Mutations in an antibody Fv against Cellulomonas thioredoxin

The target is thioredoxin from Cellulomonas: MSTVDVTDLTFEHEVLRSDLPVVVDFWAEWCGPCRLVSPVIEELSEEYAGRVKFVKVDTEENPGLREDMRVQSIPYLAFFTGGELENGLIGARPKAVIKEAVEELLAARETQSGS

The starting binder is an antibody Fv, numbered sequentially along each chain: VH: QVQLVQSGSELKKPGASVKVSCKASGYTFTSNRINWVRQAPGQGLEWMGWISMITGEPTYAQGFTGRFVFSLDTSVSTAYLQISSLKAEDTAVYYCARFSFGELPSPDTEVQQGVWGQGTTVTVSS VL: DIQMTQSPSTLSASVGDRVTITCRASQSVTKRLAWYQQKPGKAPKLLIYKATNLQSGVPSRFSGSGSGTEFTLTISSLQPDDFATYYCQQYGRLPYTFGQGTKLEIK

The predicted pose of the binder on its target:
Amino acid sequence: MSTVDVTDLTFEHEVLRSDLPVVVDFWAEWCGPCRLVSPVIEELSEEYAGRVKFVKVDTEENPGLREDMRVQSIPYLAFFTGGELENGLIGARPKAVIKEAVEELLAARETQSGS
Amino acid sequence: QVQLVQSGSELKKPGASVKVSCKASGYTFTSNRINWVRQAPGQGLEWMGWISMITGEPTYAQGFTGRFVFSLDTSVSTAYLQISSLKAEDTAVYYCARFSFGELPSPDTEVQQGVWGQGTTVTVSS
Amino acid sequence: DIQMTQSPSTLSASVGDRVTITCRASQSVTKRLAWYQQKPGKAPKLLIYKATNLQSGVPSRFSGSGSGTEFTLTISSLQPDDFATYYCQQYGRLPYTFGQGTKLEIK
Repeated sequence: MSTVDVTDLTFEHEVLRSDLPVVVDFWAEWCGPCRLVSPVIEELSEEYAGRVKFVKVDTEENPGLREDMRVQSIPYLAFFTGGELENGLIGARPKAVIKEAVEELLAARETQSGS
Repeated sequence: QVQLVQSGSELKKPGASVKVSCKASGYTFTSNRINWVRQAPGQGLEWMGWISMITGEPTYAQGFTGRFVFSLDTSVSTAYLQISSLKAEDTAVYYCARFSFGELPSPDTEVQQGVWGQGTTVTVSS
Repeated sequence: DIQMTQSPSTLSASVGDRVTITCRASQSVTKRLAWYQQKPGKAPKLLIYKATNLQSGVPSRFSGSGSGTEFTLTISSLQPDDFATYYCQQYGRLPYTFGQGTKLEIK
């Protein structure tokens, strides 16, 4: 398992202070479409190991993050670099769409790192 | 509300130093970099770099890696721009800004993005 | 560095006119493009982010379009309050860069 469970208490350390770009999967057990996204996130977490950090937030267990991120619809994927929210994907999306967003996030980081 | 409030205008002589402050209020998990932007009189906007409010680490655009120093005092949520060895060409308005533009899954748009300080005019003349 | 070129540099228009300002990036910035309005002596005000998203509190007569290298800000029916200078900004790659500005003047 390459994904990390993140809570209201660990979000700053695991996401905002991460040296890697981070993809945050906001989900809940009651969310049917989230079950379509979870396997894709697990696959991508292996594919991008060491380059992109994938984390999961259970919105039922973490109401602080749900409110602070204005998460009113799940599944929601949030894309962070250097503590900034760079992008978001609302709803269940195909792997190709999620992977494109991951590649865009990496391209932005490469320019920042290479300069 | 997320706000950025800057220190007042400065009149300086060449060779002096100036320190502009930018006090951040209102917290968001989505915007943790304070950007600095310069606007010379009658000119456009120029990004100078940012400082992370999380780590305190600055990033400078090319051309701003010498006399320009970003710093942070987390105890008062304030970022600083210090310019040493001032030159007449440093005359400008200096803005601090937050540029987090990530899409949020909210049906309303009450989350404010693209927040700017009011600007600090630095005038350098003999 | 990604150069952002706005056109026109100056635009004269009347209240009620439809106004279009364009912004061209020297390489793709995807949709990571913002539009700002700036009035003399004031900080820039965010109008549009992610190329097409209208910022809260901005009138619906403002709209943005484009992706990649070419972007457009449109004001569908110009109001007196809209006479200002407009800037595009790419935030897809460091260093972040702004267009040179478009001054919108009353005819």

Every structure and outcome here is a computed prediction, not a lab measurement.

1. If heavy G102A is introduced into the starting binder, binding to the target is predicted to improve. This position is in CDR-H3, where glycine makes a backbone-to-backbone hydrogen bond with target L85. Alanine trades that bond for packing against L85 and N87, so its methyl group probably fills a little space along this target strand. This variant becomes the current lead.

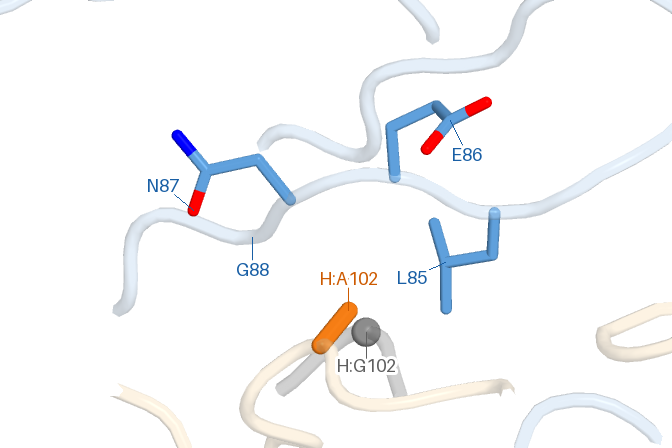
Heavy G102A beside target L85, E86, N87 and G88, with the old side chain gray, the new one orange and target residues blue. The close-ups each come from a single predicted structure, whose polar contacts are dashed; the text counts only contacts that most of the models share.

2. The thing to know about heavy P107L + light G92Y is that it greatly strengthens the predicted interaction. In CDR-H3, the proline rests against target Q72, while the leucine hydrogen-bonds to it through its own backbone. In CDR-L3, the glycine only grazes target A108, while the tyrosine's backbone bonds to target T111. Heavy Y27 also gains contacts with target D68 and R70. The loops may be better seated, though we can't divide the credit between the mutations. Both join heavy G102A in the current lead.

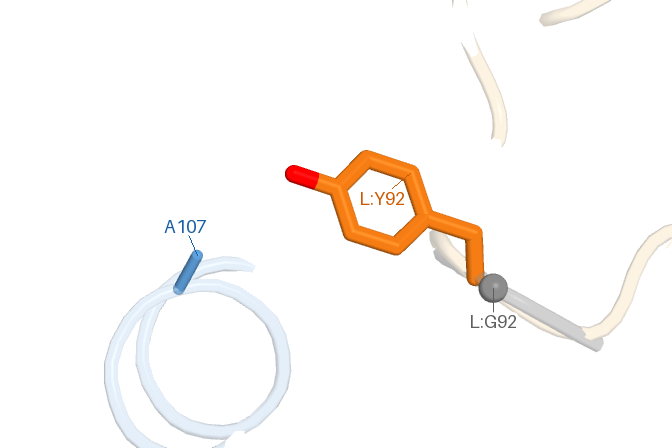
Light G92Y beside target A107.

3. Following heavy E103Y + light R93T, the binder is expected to bind much more weakly than the current lead. Heavy position 103, in CDR-H3, still lies against target I90 but loses its backbone hydrogen bond to target Y76. In CDR-L3, threonine swaps the arginine's packing on target T111 for a bond to that residue's backbone. The bulky ring may unsettle CDR-H3, but either mutation could be responsible, and we keep neither.

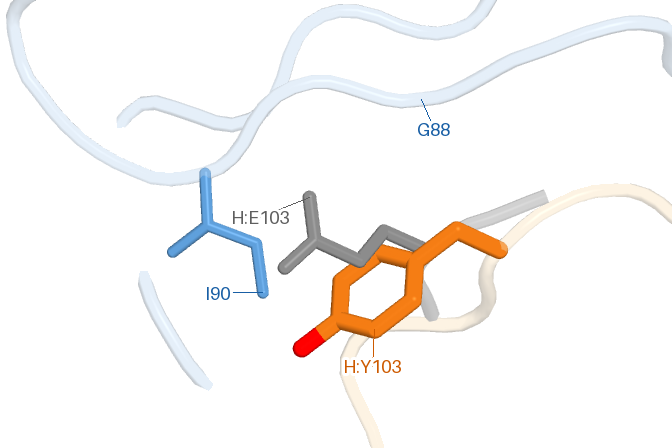
Heavy E103Y beside target G88 and I90.

4. Heavy I54Y against this target: strongly unfavorable, by prediction. The isoleucine in CDR-H2 packs on target L16 and R17, and its backbone hydrogen-bonds to R17. Tyrosine touches both and reaches target E12 too, but that bond disappears, as does the salt bridge from light R32 to target E86. The ring seems a poor fit against this helix, even though it touches more residues. Isoleucine stays.

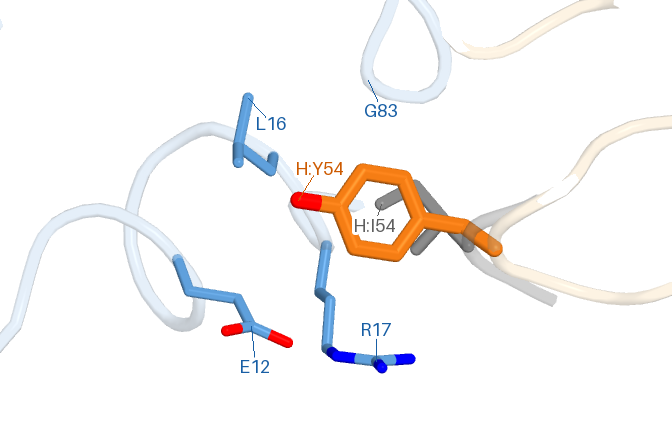
Heavy I54Y beside target E12, L16, R17 and G83.

5. Honestly, the heavy L104I mutant looks like a wash in the prediction. The CDR-H3 leucine only brushes target Y76, L85 and I90. Isoleucine settles against target R70 and L85, but neighboring heavy P105 loses its backbone bond to target S73. The gains and losses may cancel between these two equally sized hydrophobic residues. The current lead is unchanged.

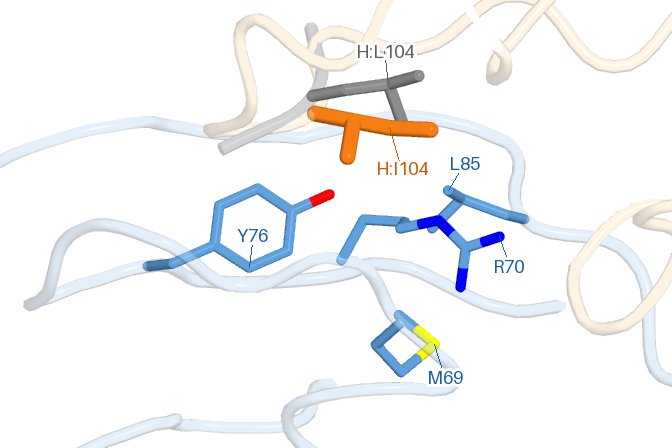
Heavy L104I beside target M69, R70, Y76 and L85.

6. With heavy F99W + light T30V in place, the binder is predicted to underperform the current lead. Either ring at heavy 99, in CDR-H3, hardly reaches target E84, though heavy S100 next door now loses its contacts with target E84 and L85. In CDR-L1, valine has threonine's shape without its hydroxyl, and the hydrogen bond to target E104 goes. Either loss could explain the result, and both mutations are dropped.

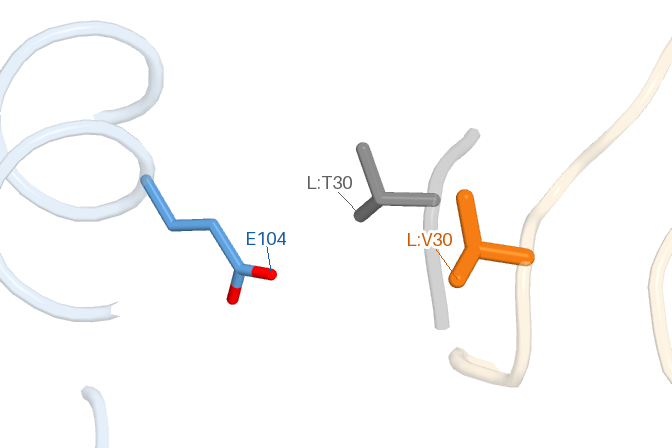
Light T30V beside target E104.

7. If heavy S31D is introduced, binding is predicted to weaken sharply. The CDR-H1 serine makes only glancing contact with target E84, but aspartate puts a negative charge right beside that glutamate. Repulsion is the likely cause, and heavy Y27 in the same loop also loses its hold on target D68 and R70. So a position can contribute little and still be costly to change. We keep the serine.

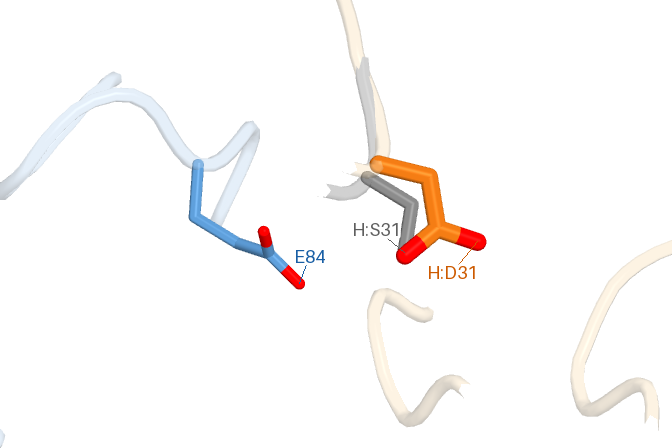
Heavy S31D beside target E84.

8. The thing to know about heavy I54Q + light K50Q is that it greatly weakens the modelled interaction. Glutamine at heavy 54 only skims target E12, L16 and R17, giving up the isoleucine's packing and backbone bond. In CDR-L2, the other glutamine loses the lysine's hydrogen bond to target N87. A polar amide is probably a poor partner for L16, but with two sites loosening together we can't assign the blame. Neither mutation is kept.

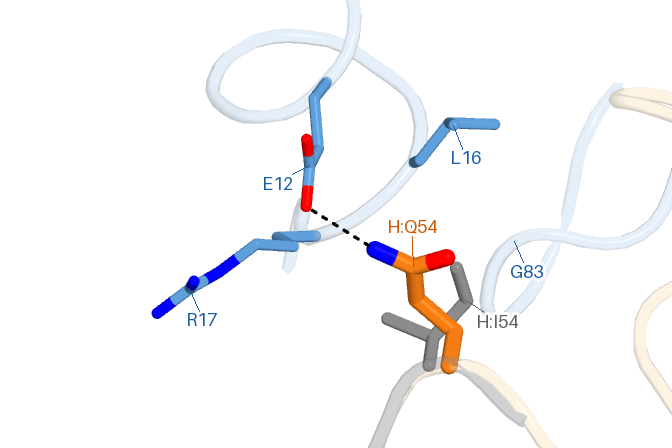
Heavy I54Q beside target E12, L16, R17 and G83.

9. Following heavy Y27W + light K31I, the binder is expected to bind about as strongly as before. The CDR-H1 tyrosine hydrogen-bonds to the backbone of target D68 and M69 and packs on D68 and R70, whereas tryptophan makes no lasting contact. Light position 31, in CDR-L1, loses a faint touch on target E104. Heavy S31 gains a bond to target E84, but the contacts don't really explain the tie. The tyrosine may matter less than it appears to. The current lead stands.

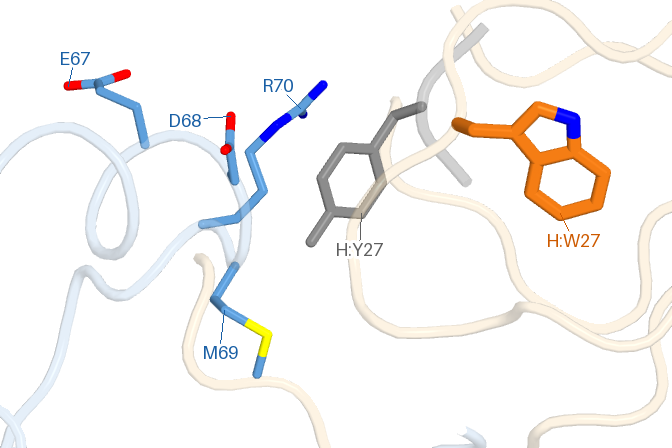
Heavy Y27W beside target E67, D68, M69 and R70.

10. Heavy E103N against this target: predicted to be highly unfavorable. The glutamate's backbone bond to target Y76 and its packing on I90 give way to a backbone bond with target G88. The whole binder shifts, and heavy R33 loses its salt bridge to target E86. Both tyrosine and asparagine lose the Y76 bond, which suggests that glutamate helps hold CDR-H3 in position. It stays.

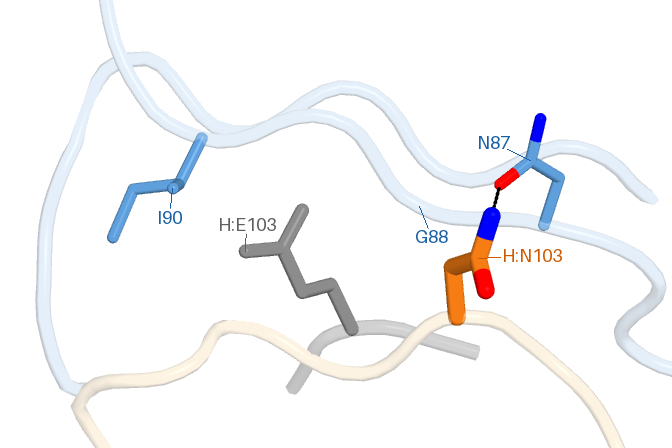
Heavy E103N beside target N87, G88 and I90.

11. Honestly, the heavy P105T + light R32F mutant looks like a big step backward in predicted binding. The CDR-H3 proline packs on target V71 and Y76 and makes backbone bonds with Q72 and S73, while threonine holds on to nothing. The CDR-L1 arginine forms salt bridges with target E86 and E104, which phenylalanine cannot do. The binder takes a different pose, with that ring against target E61 and P63. Two likely anchors go at once, so their separate costs are unknown. We discard the variant.

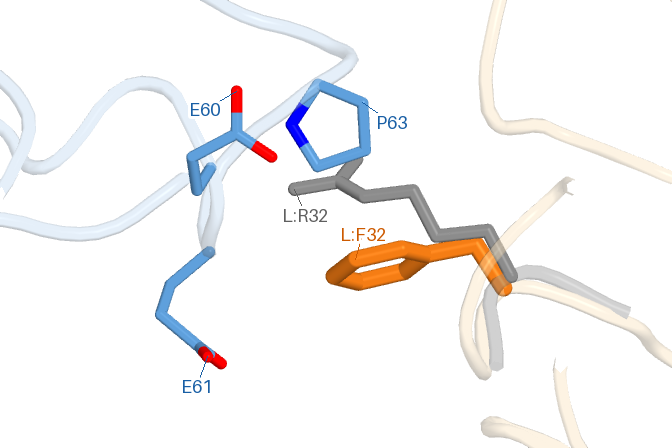
Light R32F beside target E60, E61 and P63, with the old binder laid onto the new pose.

12. With heavy S100Y in place, the binder is predicted to fall far short of the current lead. The small CDR-H3 serine sits against target E84 and hydrogen-bonds to the backbone of L85. Tyrosine only packs on L85. It is probably too large to bring its hydroxyl to the same spot on the strand, so serine remains.

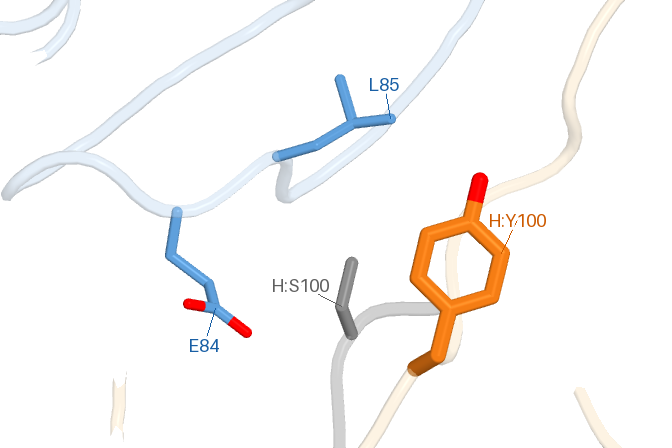
Heavy S100Y beside target E84 and L85.

13. If heavy N32R is introduced, binding is expected to weaken. Both residues bond to target E84 through their CDR-H1 backbone. But the asparagine side chain also hydrogen-bonds to the backbone of target G83, where arginine merely packs. A positive charge near E84 sounds attractive, yet arginine forms no salt bridge with it, and the short amide seems better placed. We keep the asparagine.

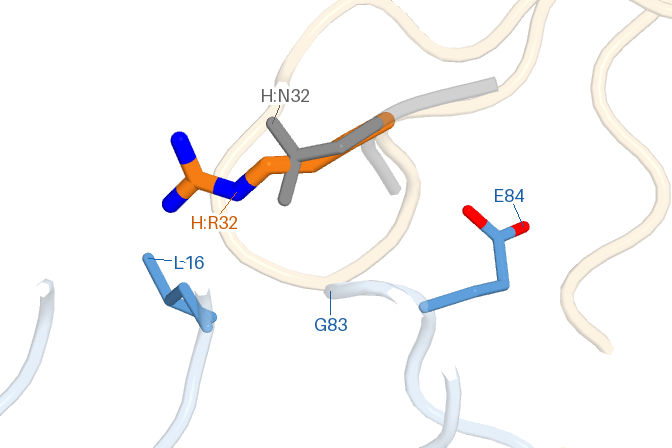
Heavy N32R beside target L16, G83 and E84.

14. The thing to know about heavy I54V is that it weakens the predicted interaction. Valine preserves the packing on target L16 and R17 and the backbone bond to R17, so the local contacts don't explain the drop. The losses are in the light chain, where T30 lets go of target E104 and R32 loses its salt bridge to target E86. Perhaps the shorter side chain lets the binder sit a little differently. The current lead holds.

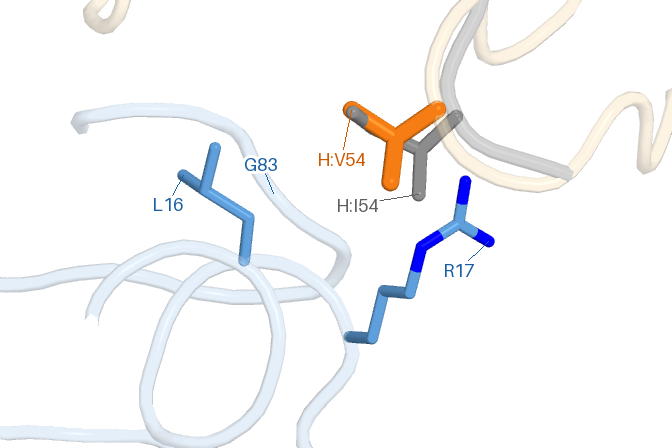
Heavy I54V beside target L16, R17 and G83.

15. Following heavy Y27E + heavy P105E, the binder is predicted to bind far more weakly. Glutamate at heavy 27 gives up the tyrosine's contacts and scarcely touches target D68, itself negative. At heavy 105, glutamate leaves the proline's site around target V71 and Y76 to contact target I90 and form a salt bridge with target R93. The pose shifts, and heavy R33 loses its salt bridge to target E86. The new charge pair apparently can't pay for all that, and neither mutation is kept.

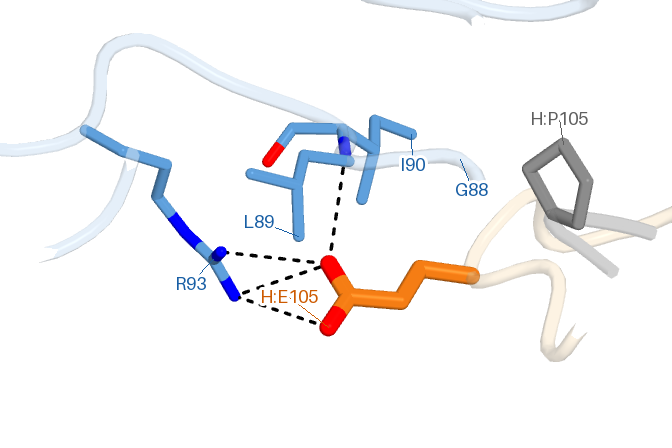
Heavy P105E beside target G88, L89, I90 and R93, with the old binder laid onto the new pose.

16. Heavy Y27R + heavy I54S against this target: very unfavorable, as modelled. Arginine at heavy 27 finds no stable partner, even with target D68 in the area. Serine at heavy 54 abandons target L16 and R17 and only brushes G82, while heavy F29 comes away from target L65 and M69. Since the tryptophan variant loses the Y27 contacts with no net cost, position 54 is the likelier culprit, though this pair can't establish that. Both mutations are dropped.

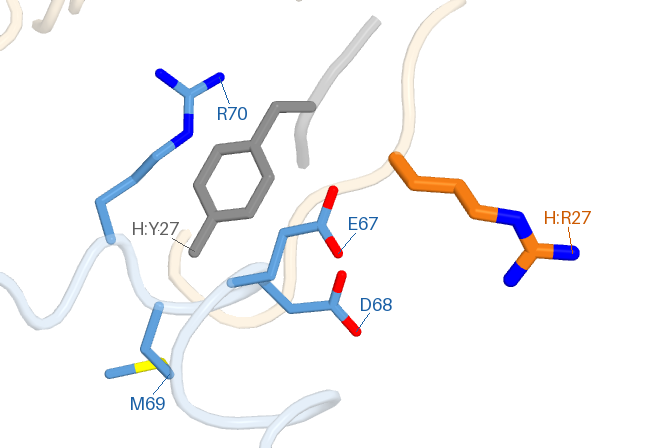
Heavy Y27R beside target E67, D68, M69 and R70.

The best design overall is variant 2, carrying heavy G102A + heavy P107L + light G92Y. It is predicted to bind far better than the starting binder, with a confidently modelled interface: VH: QVQLVQSGSELKKPGASVKVSCKASGYTFTSNRINWVRQAPGQGLEWMGWISMITGEPTYAQGFTGRFVFSLDTSVSTAYLQISSLKAEDTAVYYCARFSFAELPSLDTEVQQGVWGQGTTVTVSS VL: DIQMTQSPSTLSASVGDRVTITCRASQSVTKRLAWYQQKPGKAPKLLIYKATNLQSGVPSRFSGSGSGTEFTLTISSLQPDDFATYYCQQYYRLPYTFGQGTKLEIK

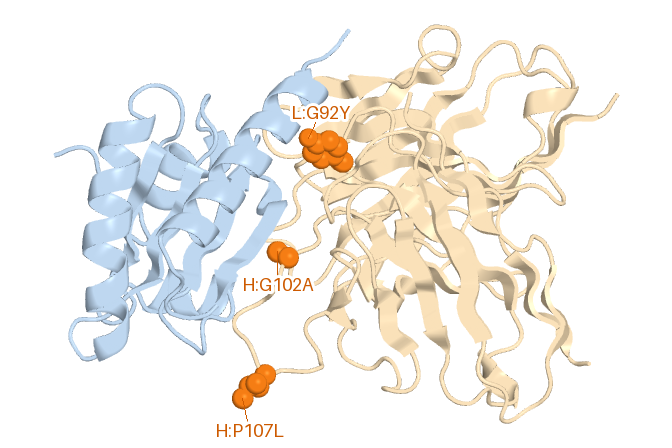
The whole final complex, with the target pale blue, the binder pale orange and the side chains that differ from the start as orange spheres.

So what does this target want? Along its G83 to N87 stretch, the predictions favor compact side chains and well-placed hydrogen bonds: asparagine at heavy 32, serine at heavy 100 and alanine at heavy 102. They favor keeping glutamate at heavy 103, by target Y76 and I90, and isoleucine at heavy 54, against target L16 and R17, where both a larger and a smaller residue do worse. Heavy L107 and light Y92 are favored as a pair, each bonding to the target through its backbone.

The modelled interface also rests on heavy P105 against target V71 and Y76, and on arginines at heavy 33 and light 32 facing the target's glutamates. Light T30 and K50 add hydrogen bonds, and heavy F29 covers target F11, L65 and M69. None of these is tested alone. Heavy 104 accepts leucine or isoleucine, and heavy 27 appears to tolerate tryptophan, at least alongside light K31I.

The predictions argue against a negative charge at heavy 31 beside target E84, against bulky rings at heavy 54 and 100, and against new contacts that come at the price of shifting the binder's pose.